# An antibody Fv against the strands and helix of an archease

The surface covered by this antibody Fv belongs to an archease from Anaerolineaceae and has two parts. On the target's strands, Phe53 and His55 lie near the charged residues Asp86, Arg87, Glu89 and Lys98. On a helical stretch, Phe74 and Ile75 sit among the acidic Glu71, Glu78 and Asp79. The VH loops cover much of the strand surface, while CDR-H3 and CDR-L1 reach the helix.

Target sequence: MNAKQGFREIDHTADAALRIWGETLPLLFQQAALGLYALAGVRTQAGEVGSQFIHLQGKDAESLLVNFLSELLFILNEDKILCQIDRLEIHENSLTGKLKQEKVLQIQKEIKAVTYHRLKITHNGSYYQTDLVLDV

Starting design: VH: QVQLVQSGAEVRKPGASVKVSCKASGDSFSTSLISWVRQAPGQGLEWMGSIVPILDETAYAQKFQGRVTITADESTSTAYMELSSLRSEDTAIYYCARSIYIYGALDSWGKGTLVTVSS VL: DIQMTQSPSTLSASIGDRVTITCRASEGIRNALAWYQQKPGKAPKLLIYKASSLHSGAPSRFSGSGSGTDFTLTISSLQPDDFATYYCQQGKGDPLTFGGGTKLEIK

Predicted starting complex, target first:
Amino acid sequence: MNAKQGFREIDHTADAALRIWGETLPLLFQQAALGLYALAGVRTQAGEVGSQFIHLQGKDAESLLVNFLSELLFILNEDKILCQIDRLEIHENSLTGKLKQEKVLQIQKEIKAVTYHRLKITHNGSYYQTDLVLDV
Amino acid sequence: QVQLVQSGAEVRKPGASVKVSCKASGDSFSTSLISWVRQAPGQGLEWMGSIVPILDETAYAQKFQGRVTITADESTSTAYMELSSLRSEDTAIYYCARSIYIYGALDSWGKGTLVTVSS
Amino acid sequence: DIQMTQSPSTLSASIGDRVTITCRASEGIRNALAWYQQKPGKAPKLLIYKASSLHSGAPSRFSGSGSGTDFTLTISSLQPDDFATYYCQQGKGDPLTFGGGTKLEIK
């Protein structure tokens, strides 16, 4: 088992929501990205079509997560590219990482936006956790 | 608010190697994208490669693959670019530059290091 | 590799003119484009990132526009300090590539 990080869909009346956790903040961010793609039902063509370094800023961890996921969603919708998170580091509300790109063949569900609705990253002494609401 | 200080001009013979240093002052070295860009006399800008020190991950332009090695030392906040098997066409100003922006926009640049390759 | 084509290669203009420089990518790059200014004997300076975001410290007379493959740098009213060479750069993927440059000269 790998209970140290993960995501799962949780019930929401109007939109989609995920519960996301990770032993470290970068692991939580990686799971959030995986959750976003899983919720959208993304299917890709096998094989890497590119890679790129990414660098992002935020005012706090919550805004950094929204900026990160919003960028991934932008790339998904505009280029039909899924970004696999190869390496990720977060320091002082800065995110630096390496993304491997895969060509998207299908998206089953449109995600319109990543929201701040009740977004709060907490740490319980063992892992970071948040709920994330997505506008669908 | 970051300054990048590069090592001084170098003269080399064809076939030799050169190693240029780039010391960052200020914050964010380890999490920054550090890129090496060269400019031959009267020519445009050419990206050679990049490193993110904390990831210890590099990317190289295919043209330089096998001849360039980019490294970083986090303890001294210094990046290095070594170019081997030098040719006269490698005569250029070699810049280091830093990005904290998405898509590798280079917001801080060193003053450049002139490398002259002559017989 | 993504090729970046700038035009014109040289542009003559007078102080006060509105100046437009274009950059075309060989494939779609979304908004992953930066603009640089370089004066003789000096390192480049970042003006614009993300196609249209003004870098702090860059004069507000500079603006960027475009997405996909076609991008434009505009100087709304040319000043003496603006005579320089301008480069675009794509950041969608490795290798990062620059345009060939546009030299802006006094008329």

All structures and binding effects described here are computed, and none has been measured. Residues are numbered sequentially along each chain, and binder positions are marked VH or VL.

## Trial 1: VH Thr58Tyr/Ala59Gly/Ser99Asp

In CDR-H2, VH Thr58 grazes target Phe53 and Lys98, and VH Ala59 packs against Phe53. VH Ser99 has no lasting contact. For predicted binding to the target, the triple mutation is harmful, and the starting design remains the running best. No reliable pose emerges. Removing the alanine methyl from Phe53 may contribute, but the three effects cannot be separated.

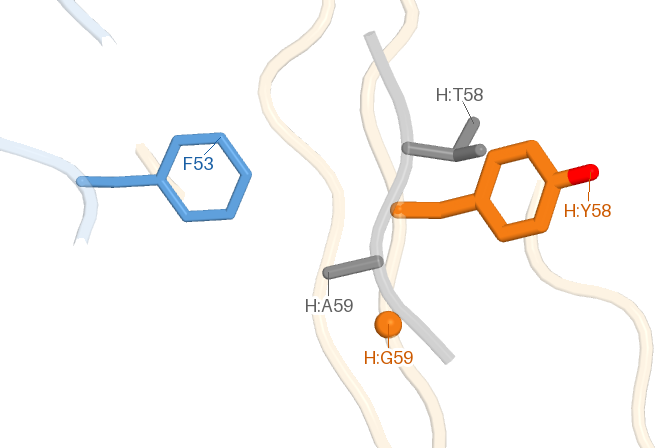
VH Thr58Tyr/Ala59Gly near target Phe53, with old side chains in gray, new ones in orange and target residues in blue. These views use one predicted model apiece and draw its polar contacts as dashes; only those that persist from model to model count as bonds in the text.

## Trial 2: VH Tyr103Met

VH Tyr103, in CDR-H3, hydrogen-bonds to target Glu71. What Tyr103Met produces is weaker predicted binding, and it is dropped. The complex has no dependable pose. Methionine has neither the hydroxyl nor the rigid ring of tyrosine, so it probably cannot hold the helix's carboxylate.

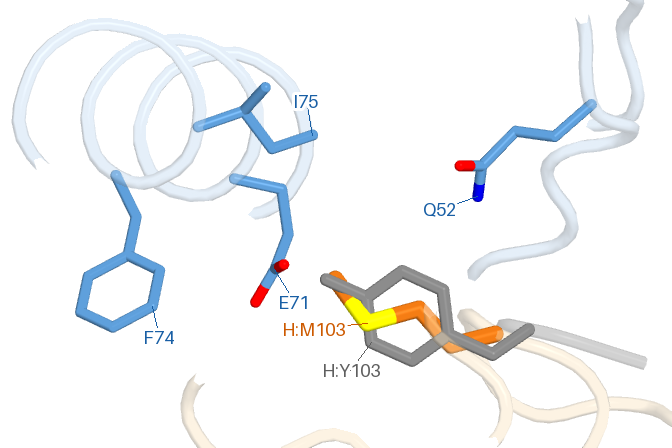
VH Tyr103Met with target Gln52, Glu71, Phe74 and Ile75.

## Trial 3: VH Glu57Trp

VH Glu57 lies against target Phe53 and forms salt bridges with Arg87 and Lys98, but also sits near the like-charged Asp86. Predicted binding after Glu57Trp is improved, making this the running best.

The indole packs against target Phe53 and Lys98. VH Leu55 gains contact with target Thr96, and VH Asp56 a backbone hydrogen bond to Arg87. In this setting, broad packing and relief from Asp86 may outweigh the lost salt bridges.

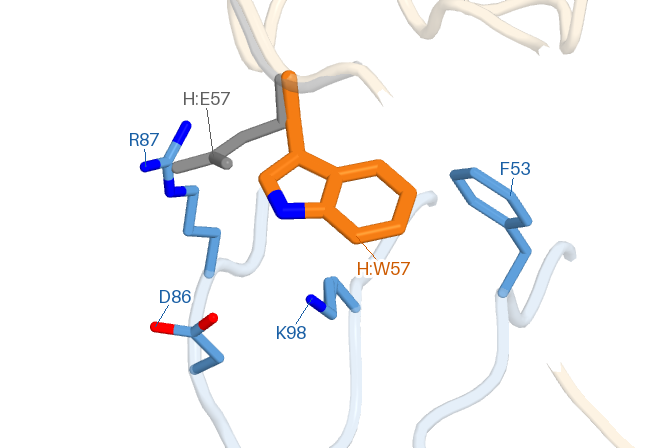
VH Glu57Trp among target Phe53, Asp86, Arg87 and Lys98.

## Trial 4: VL Asp94Asn

VL Asp94, in CDR-L3, only brushes target Ser51. When introduced into this binder, Asp94Asn is predicted to impair binding, so the running best stands. The asparagine finds no steady partner. VH Thr31 now packs against target His91, and the backbone hydrogen bond to Arg87 passes from VH Asp56 to Ile54. These shifts do not clearly explain the loss.

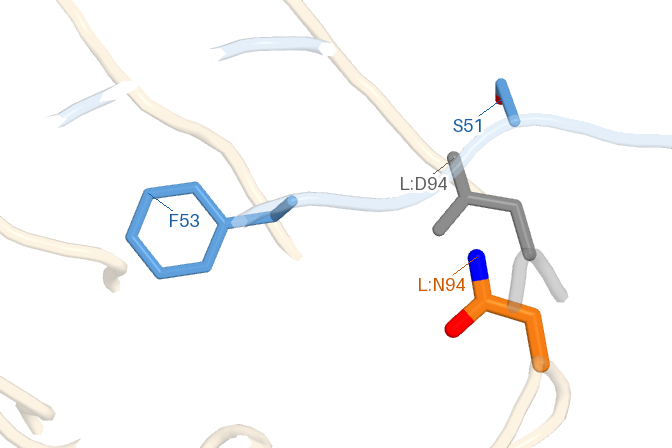
VL Asp94Asn beside target Ser51 and Phe53.

## Trial 5: VH Leu55Ile

VH Leu55 rests on target Arg87, Thr96 and Gly97 and makes a backbone hydrogen bond to Arg87. For predicted binding, Leu55Ile is essentially inconsequential, and leucine stays. Isoleucine retains only the packing against Arg87, which suggests that an aliphatic side chain of this size matters more here than its exact contacts.

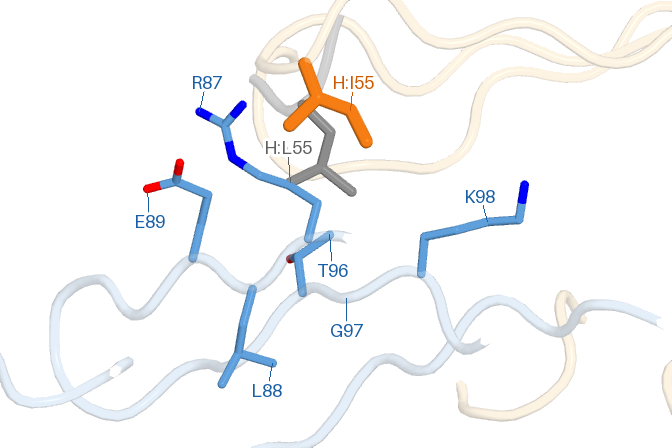
VH Leu55Ile against target Arg87, Glu89, Thr96 and Gly97.

## Trial 6: VH Ile102Leu

VH Ile102 packs against target Ile54, Leu56 and Glu71, between strand and helix. Ile102Leu produces weaker binding in the model and is set aside. No convincing pose is found. Since the two residues are isomers, the likely cause is shape: β-branching may fit the site better or steady CDR-H3.

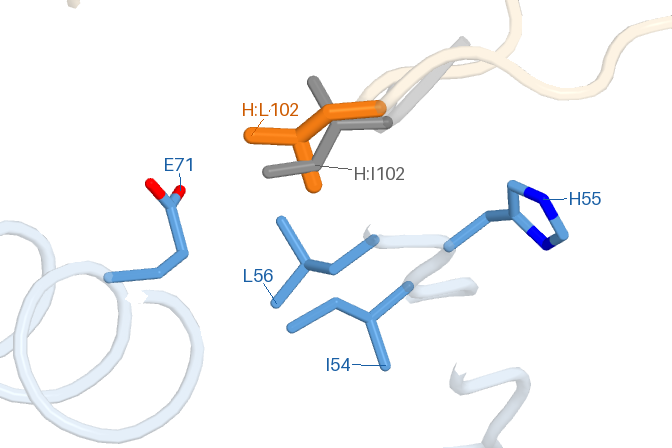
VH Ile102Leu with target Ile54, His55, Leu56 and Glu71.

## Trial 7: VH Ser50Val/Ile100Leu/Tyr103Phe

VH Ser50 has no regular target contact, VH Ile100 skims target His55, and VH Tyr103 packs against and hydrogen-bonds to Glu71. Computed binding after these mutations is greatly reduced, and none is kept. The binder cannot be placed reliably. Loss of the tyrosine hydroxyl would agree with trial 2, although the other mutations may share the blame.

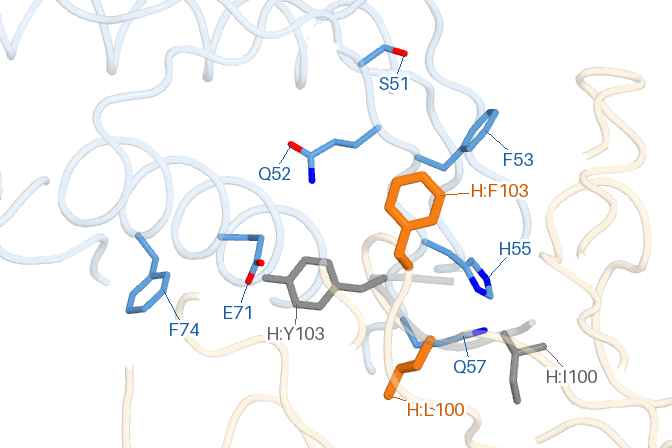
VH Tyr103Phe/Ile100Leu near target Phe53, His55, Glu71 and Phe74.

## Trial 8: VH Leu55Ile/Trp57Glu and VL Asp94Asn

VH Leu55 contacts target Arg87, Thr96 and Gly97, VH Trp57 covers Phe53 and Lys98, and VL Asp94 just reaches Ser51. Introduced together, the mutations greatly improve predicted binding, and all pass into the new running best.

VL Asn94 now packs against target Ser51 and hydrogen-bonds to it, including a bond between the two backbones. VH Ile55 lies on target Arg87, Glu89 and Gly97. VH Glu57 regains its salt bridge with Lys98, though still near Asp86, and VH Thr58 adds a backbone hydrogen bond to Lys98. VH Asp56 loses its bond to Arg87, and VH Ile102 its contact with target Ile54.

Alongside Trp57, neither Ile55 nor Asn94 helps alone, and with Leu55 and Asp94, glutamate fares worse than tryptophan. The gain therefore seems to depend on combination, perhaps because the binder seats differently on the strands.

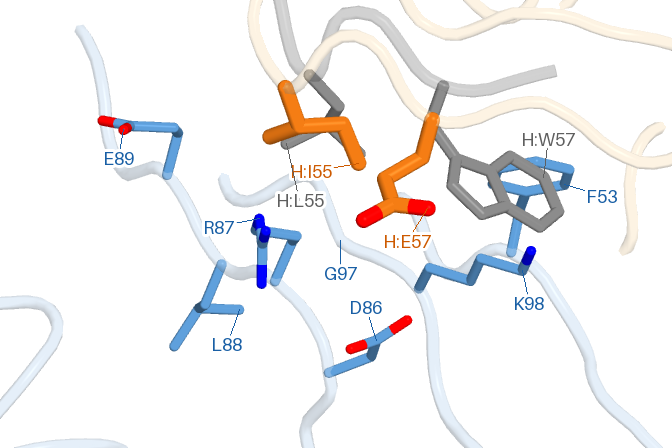
VH Leu55Ile/Trp57Glu with target Phe53, Asp86, Arg87, Glu89 and Lys98.

## Trial 9: VH Ile55Leu/Tyr103Arg and VL Asn94Asp

VH Ile55 rests on target Arg87, Glu89 and Gly97, VH Tyr103 bonds to Glu71, and VL Asn94 pairs with Ser51. For predicted binding, this set is very harmful, and it is discarded. No trustworthy pose remains. Arginine could in principle pair with Glu71, but its own effect is obscured because two mutations from trial 8 are also undone.

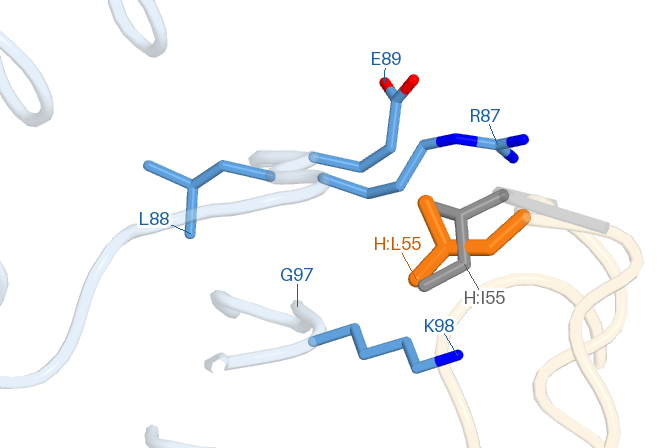
VH Ile55Leu near target Arg87, Glu89, Gly97 and Lys98.

## Trial 10: VH Thr31Glu/Ile102Pro and VL Gly28Thr

VH Thr31 lightly touches target His55, His91 and Thr96, VH Ile102 packs against Leu56 and Glu71, and VL Gly28 grazes Asp79. The mutations produce much weaker predicted binding, leaving the running best unchanged.

VH Glu31 gains a hydrogen bond to target His91 and a backbone one to His55, while VL Thr28 still only grazes Asp79. VH Pro102 gives up the isoleucine's packing and merely brushes His55. That loss is a plausible cause given trial 6, but it is not isolated.

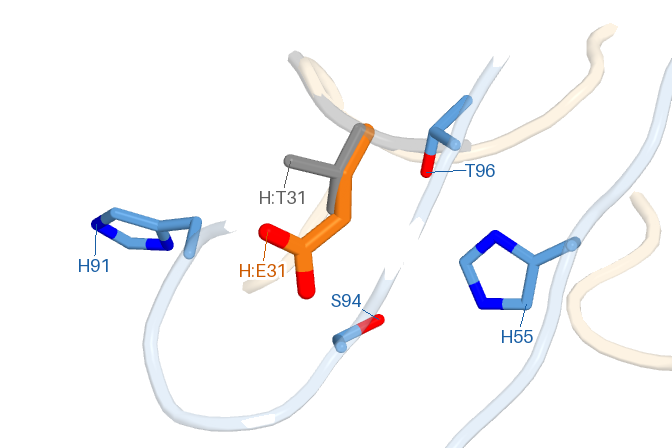
VH Thr31Glu with target His55, His91, Ser94 and Thr96.

## Trial 11: VL Gly28Met

VL Gly28, in CDR-L1, makes only glancing contact with target Asp79. Modelled binding after Gly28Met is sharply reduced, and glycine is retained. There is no credible pose, and the old contact explains little. Glycine may permit a backbone conformation that positions nearby VL Arg30 on the helix.

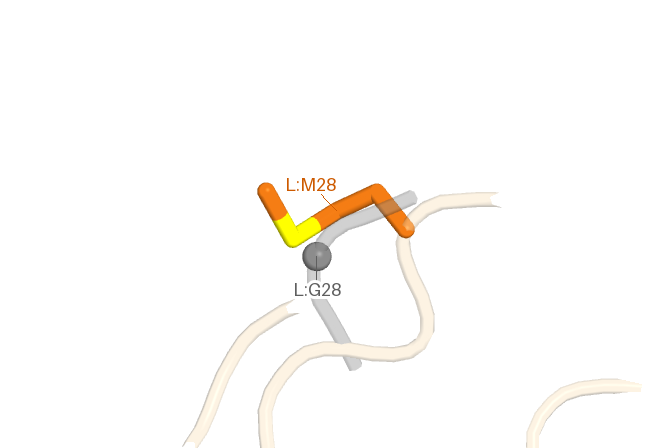
VL Gly28Met, with no target residue close enough to be drawn.

## Trial 12: VH Glu57Tyr

VH Glu57 packs against and forms a salt bridge with target Lys98, close to Asp86. In this binder, Glu57Tyr is predicted to impair binding severely and is not adopted. No secure pose results. An aromatic residue helps here in trial 3, so either tyrosine cannot stand in for tryptophan, or the arrangement with VH Ile55 and VL Asn94 relies more on the salt bridge.

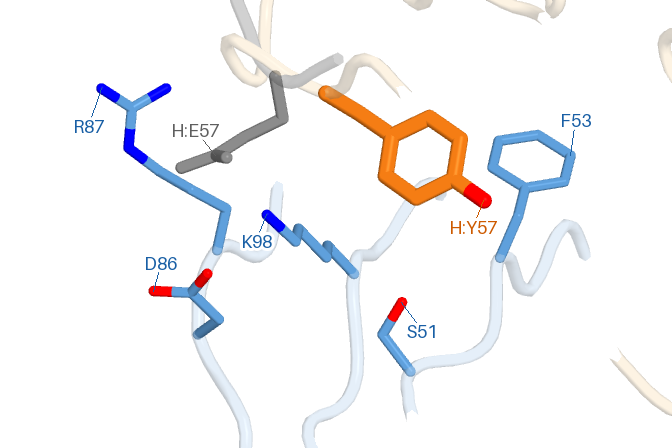
VH Glu57Tyr among target Phe53, Asp86, Arg87 and Lys98.

## Trial 13: VH Leu106Met

VH Leu106, near the end of CDR-H3, makes no sustained target contact. For predicted binding, Leu106Met is beneficial, and it joins the running best. Methionine also stays clear of the target, but VL Arg30 gains a salt bridge with target Glu71. The effect is presumably indirect, perhaps through loop support or the packing of VH against VL.

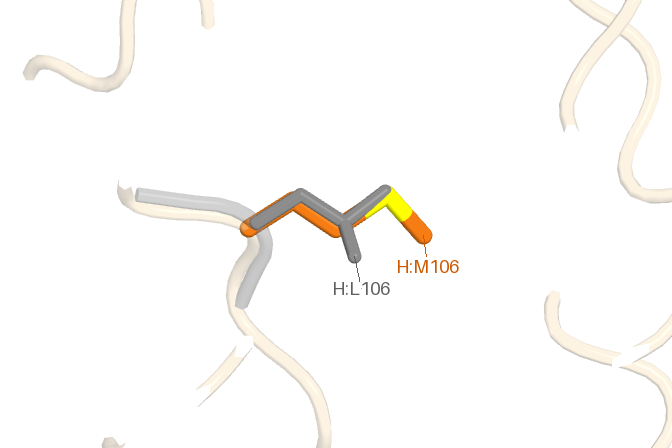
VH Leu106Met, with no target residue near enough to be shown.

## Trial 14: VH Ile55Glu

VH Ile55 lies across target Arg87, Glu89 and Gly97. What Ile55Glu produces is far weaker computed binding, so isoleucine stays. The model yields no reliable pose. Although Arg87 offers a positive charge, glutamate probably sacrifices nonpolar packing and brings a like charge close to target Glu89.

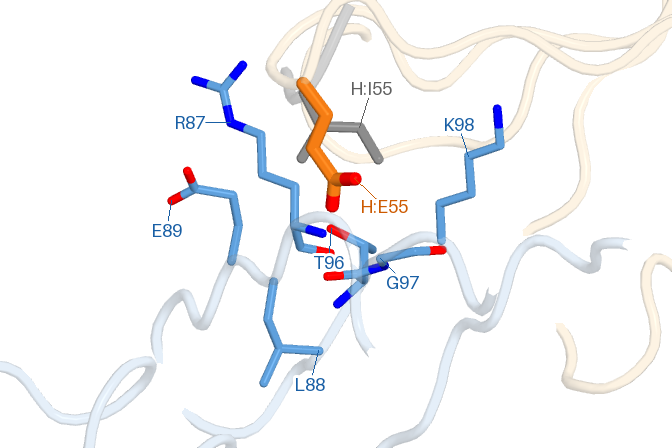
VH Ile55Glu with target Arg87, Glu89, Gly97 and Lys98.

## Trial 15: VH Ser99Arg

VH Ser99, at the start of CDR-H3, just touches target His55. Predicted binding after Ser99Arg is greatly reduced, and the mutation is dropped.

The arginine only skims target Phe53. VH Thr31 and Ile55 gain contacts with target His55 and Arg87, respectively, and VH Ile54 moves from Glu89 to Thr96. VL Arg30 loses both its Glu71 salt bridge and its packing against Ile75. The bulky side chain seems to shift the binder at the expense of its hold on the helix.

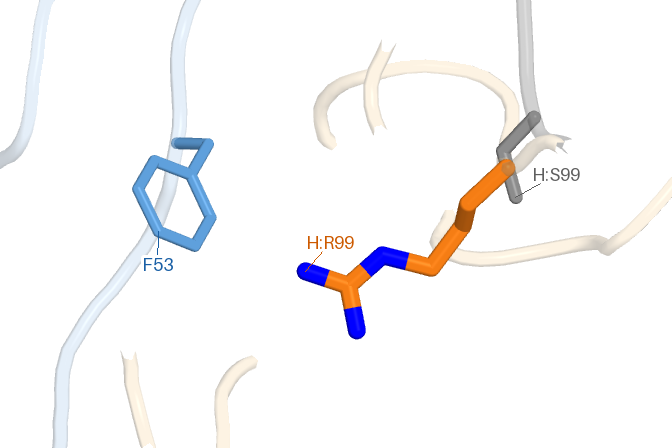
VH Ser99Arg near target Phe53, with the old binder laid onto the new pose.

## Trial 16: VH Thr31Gly/Tyr101Phe and VL Arg30Pro

VH Thr31 brushes target His55, His91 and Thr96, and VH Tyr101 grazes His55. VL Arg30 forms salt bridges with Glu71 and Asp79 and packs against Phe74, Ile75, Glu78 and Asp79. These mutations strongly impair predicted binding and are not kept. No dependable pose survives. Losing the arginine's charge and reach is the likeliest cause, though it is not tested alone.

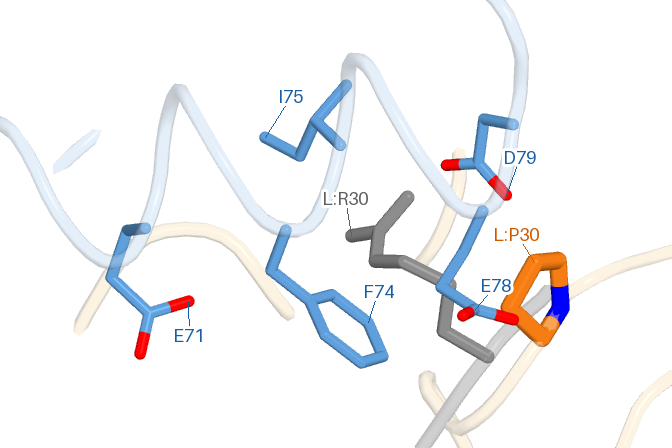
VL Arg30Pro facing target Glu71, Phe74, Ile75, Glu78 and Asp79.

## The resulting design

The best design overall is that of trial 13, which differs from the start by VH Leu55Ile/Leu106Met and VL Asp94Asn. Its predicted binding is far better than the starting design's, and its interface is modelled with confidence.

Final design: VH: QVQLVQSGAEVRKPGASVKVSCKASGDSFSTSLISWVRQAPGQGLEWMGSIVPIIDETAYAQKFQGRVTITADESTSTAYMELSSLRSEDTAIYYCARSIYIYGAMDSWGKGTLVTVSS VL: DIQMTQSPSTLSASIGDRVTITCRASEGIRNALAWYQQKPGKAPKLLIYKASSLHSGAPSRFSGSGSGTDFTLTISSLQPDDFATYYCQQGKGNPLTFGGGTKLEIK

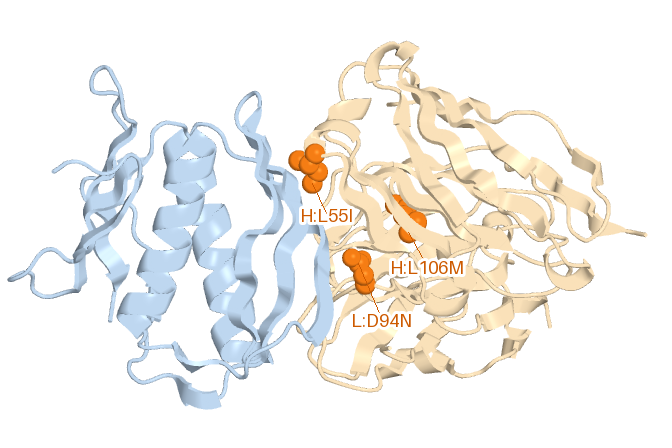
The whole final complex, with the target pale blue, the binder pale orange and side chains that differ from the start as orange spheres.

## What this target wants from a binder

On the strands, the predictions favor nonpolar cover for target Phe53, supplied by VH Leu33, Val52 and Ala59, and an aliphatic residue at VH 55 over Arg87 and Glu89. They favor VH Ile55, VH Glu57 and VL Asn94 as a set, with the glutamate paired to target Lys98 and the asparagine hydrogen-bonded to Ser51.

Toward the helix, they favor β-branched VH Ile102 against target Leu56 and Glu71, and VH Tyr103 as a hydrogen-bond donor to Glu71. The long, positive VL Arg30 appears well suited to span Glu71 and Asp79. Away from the contacts, methionine is preferred to leucine at VH 106.

The predictions argue against an acid at VH 55, tyrosine at VH 57 in this setting, bulky replacements for VH Ser99 or VL Gly28, and even the conservative exchange of VH Ile102 for leucine.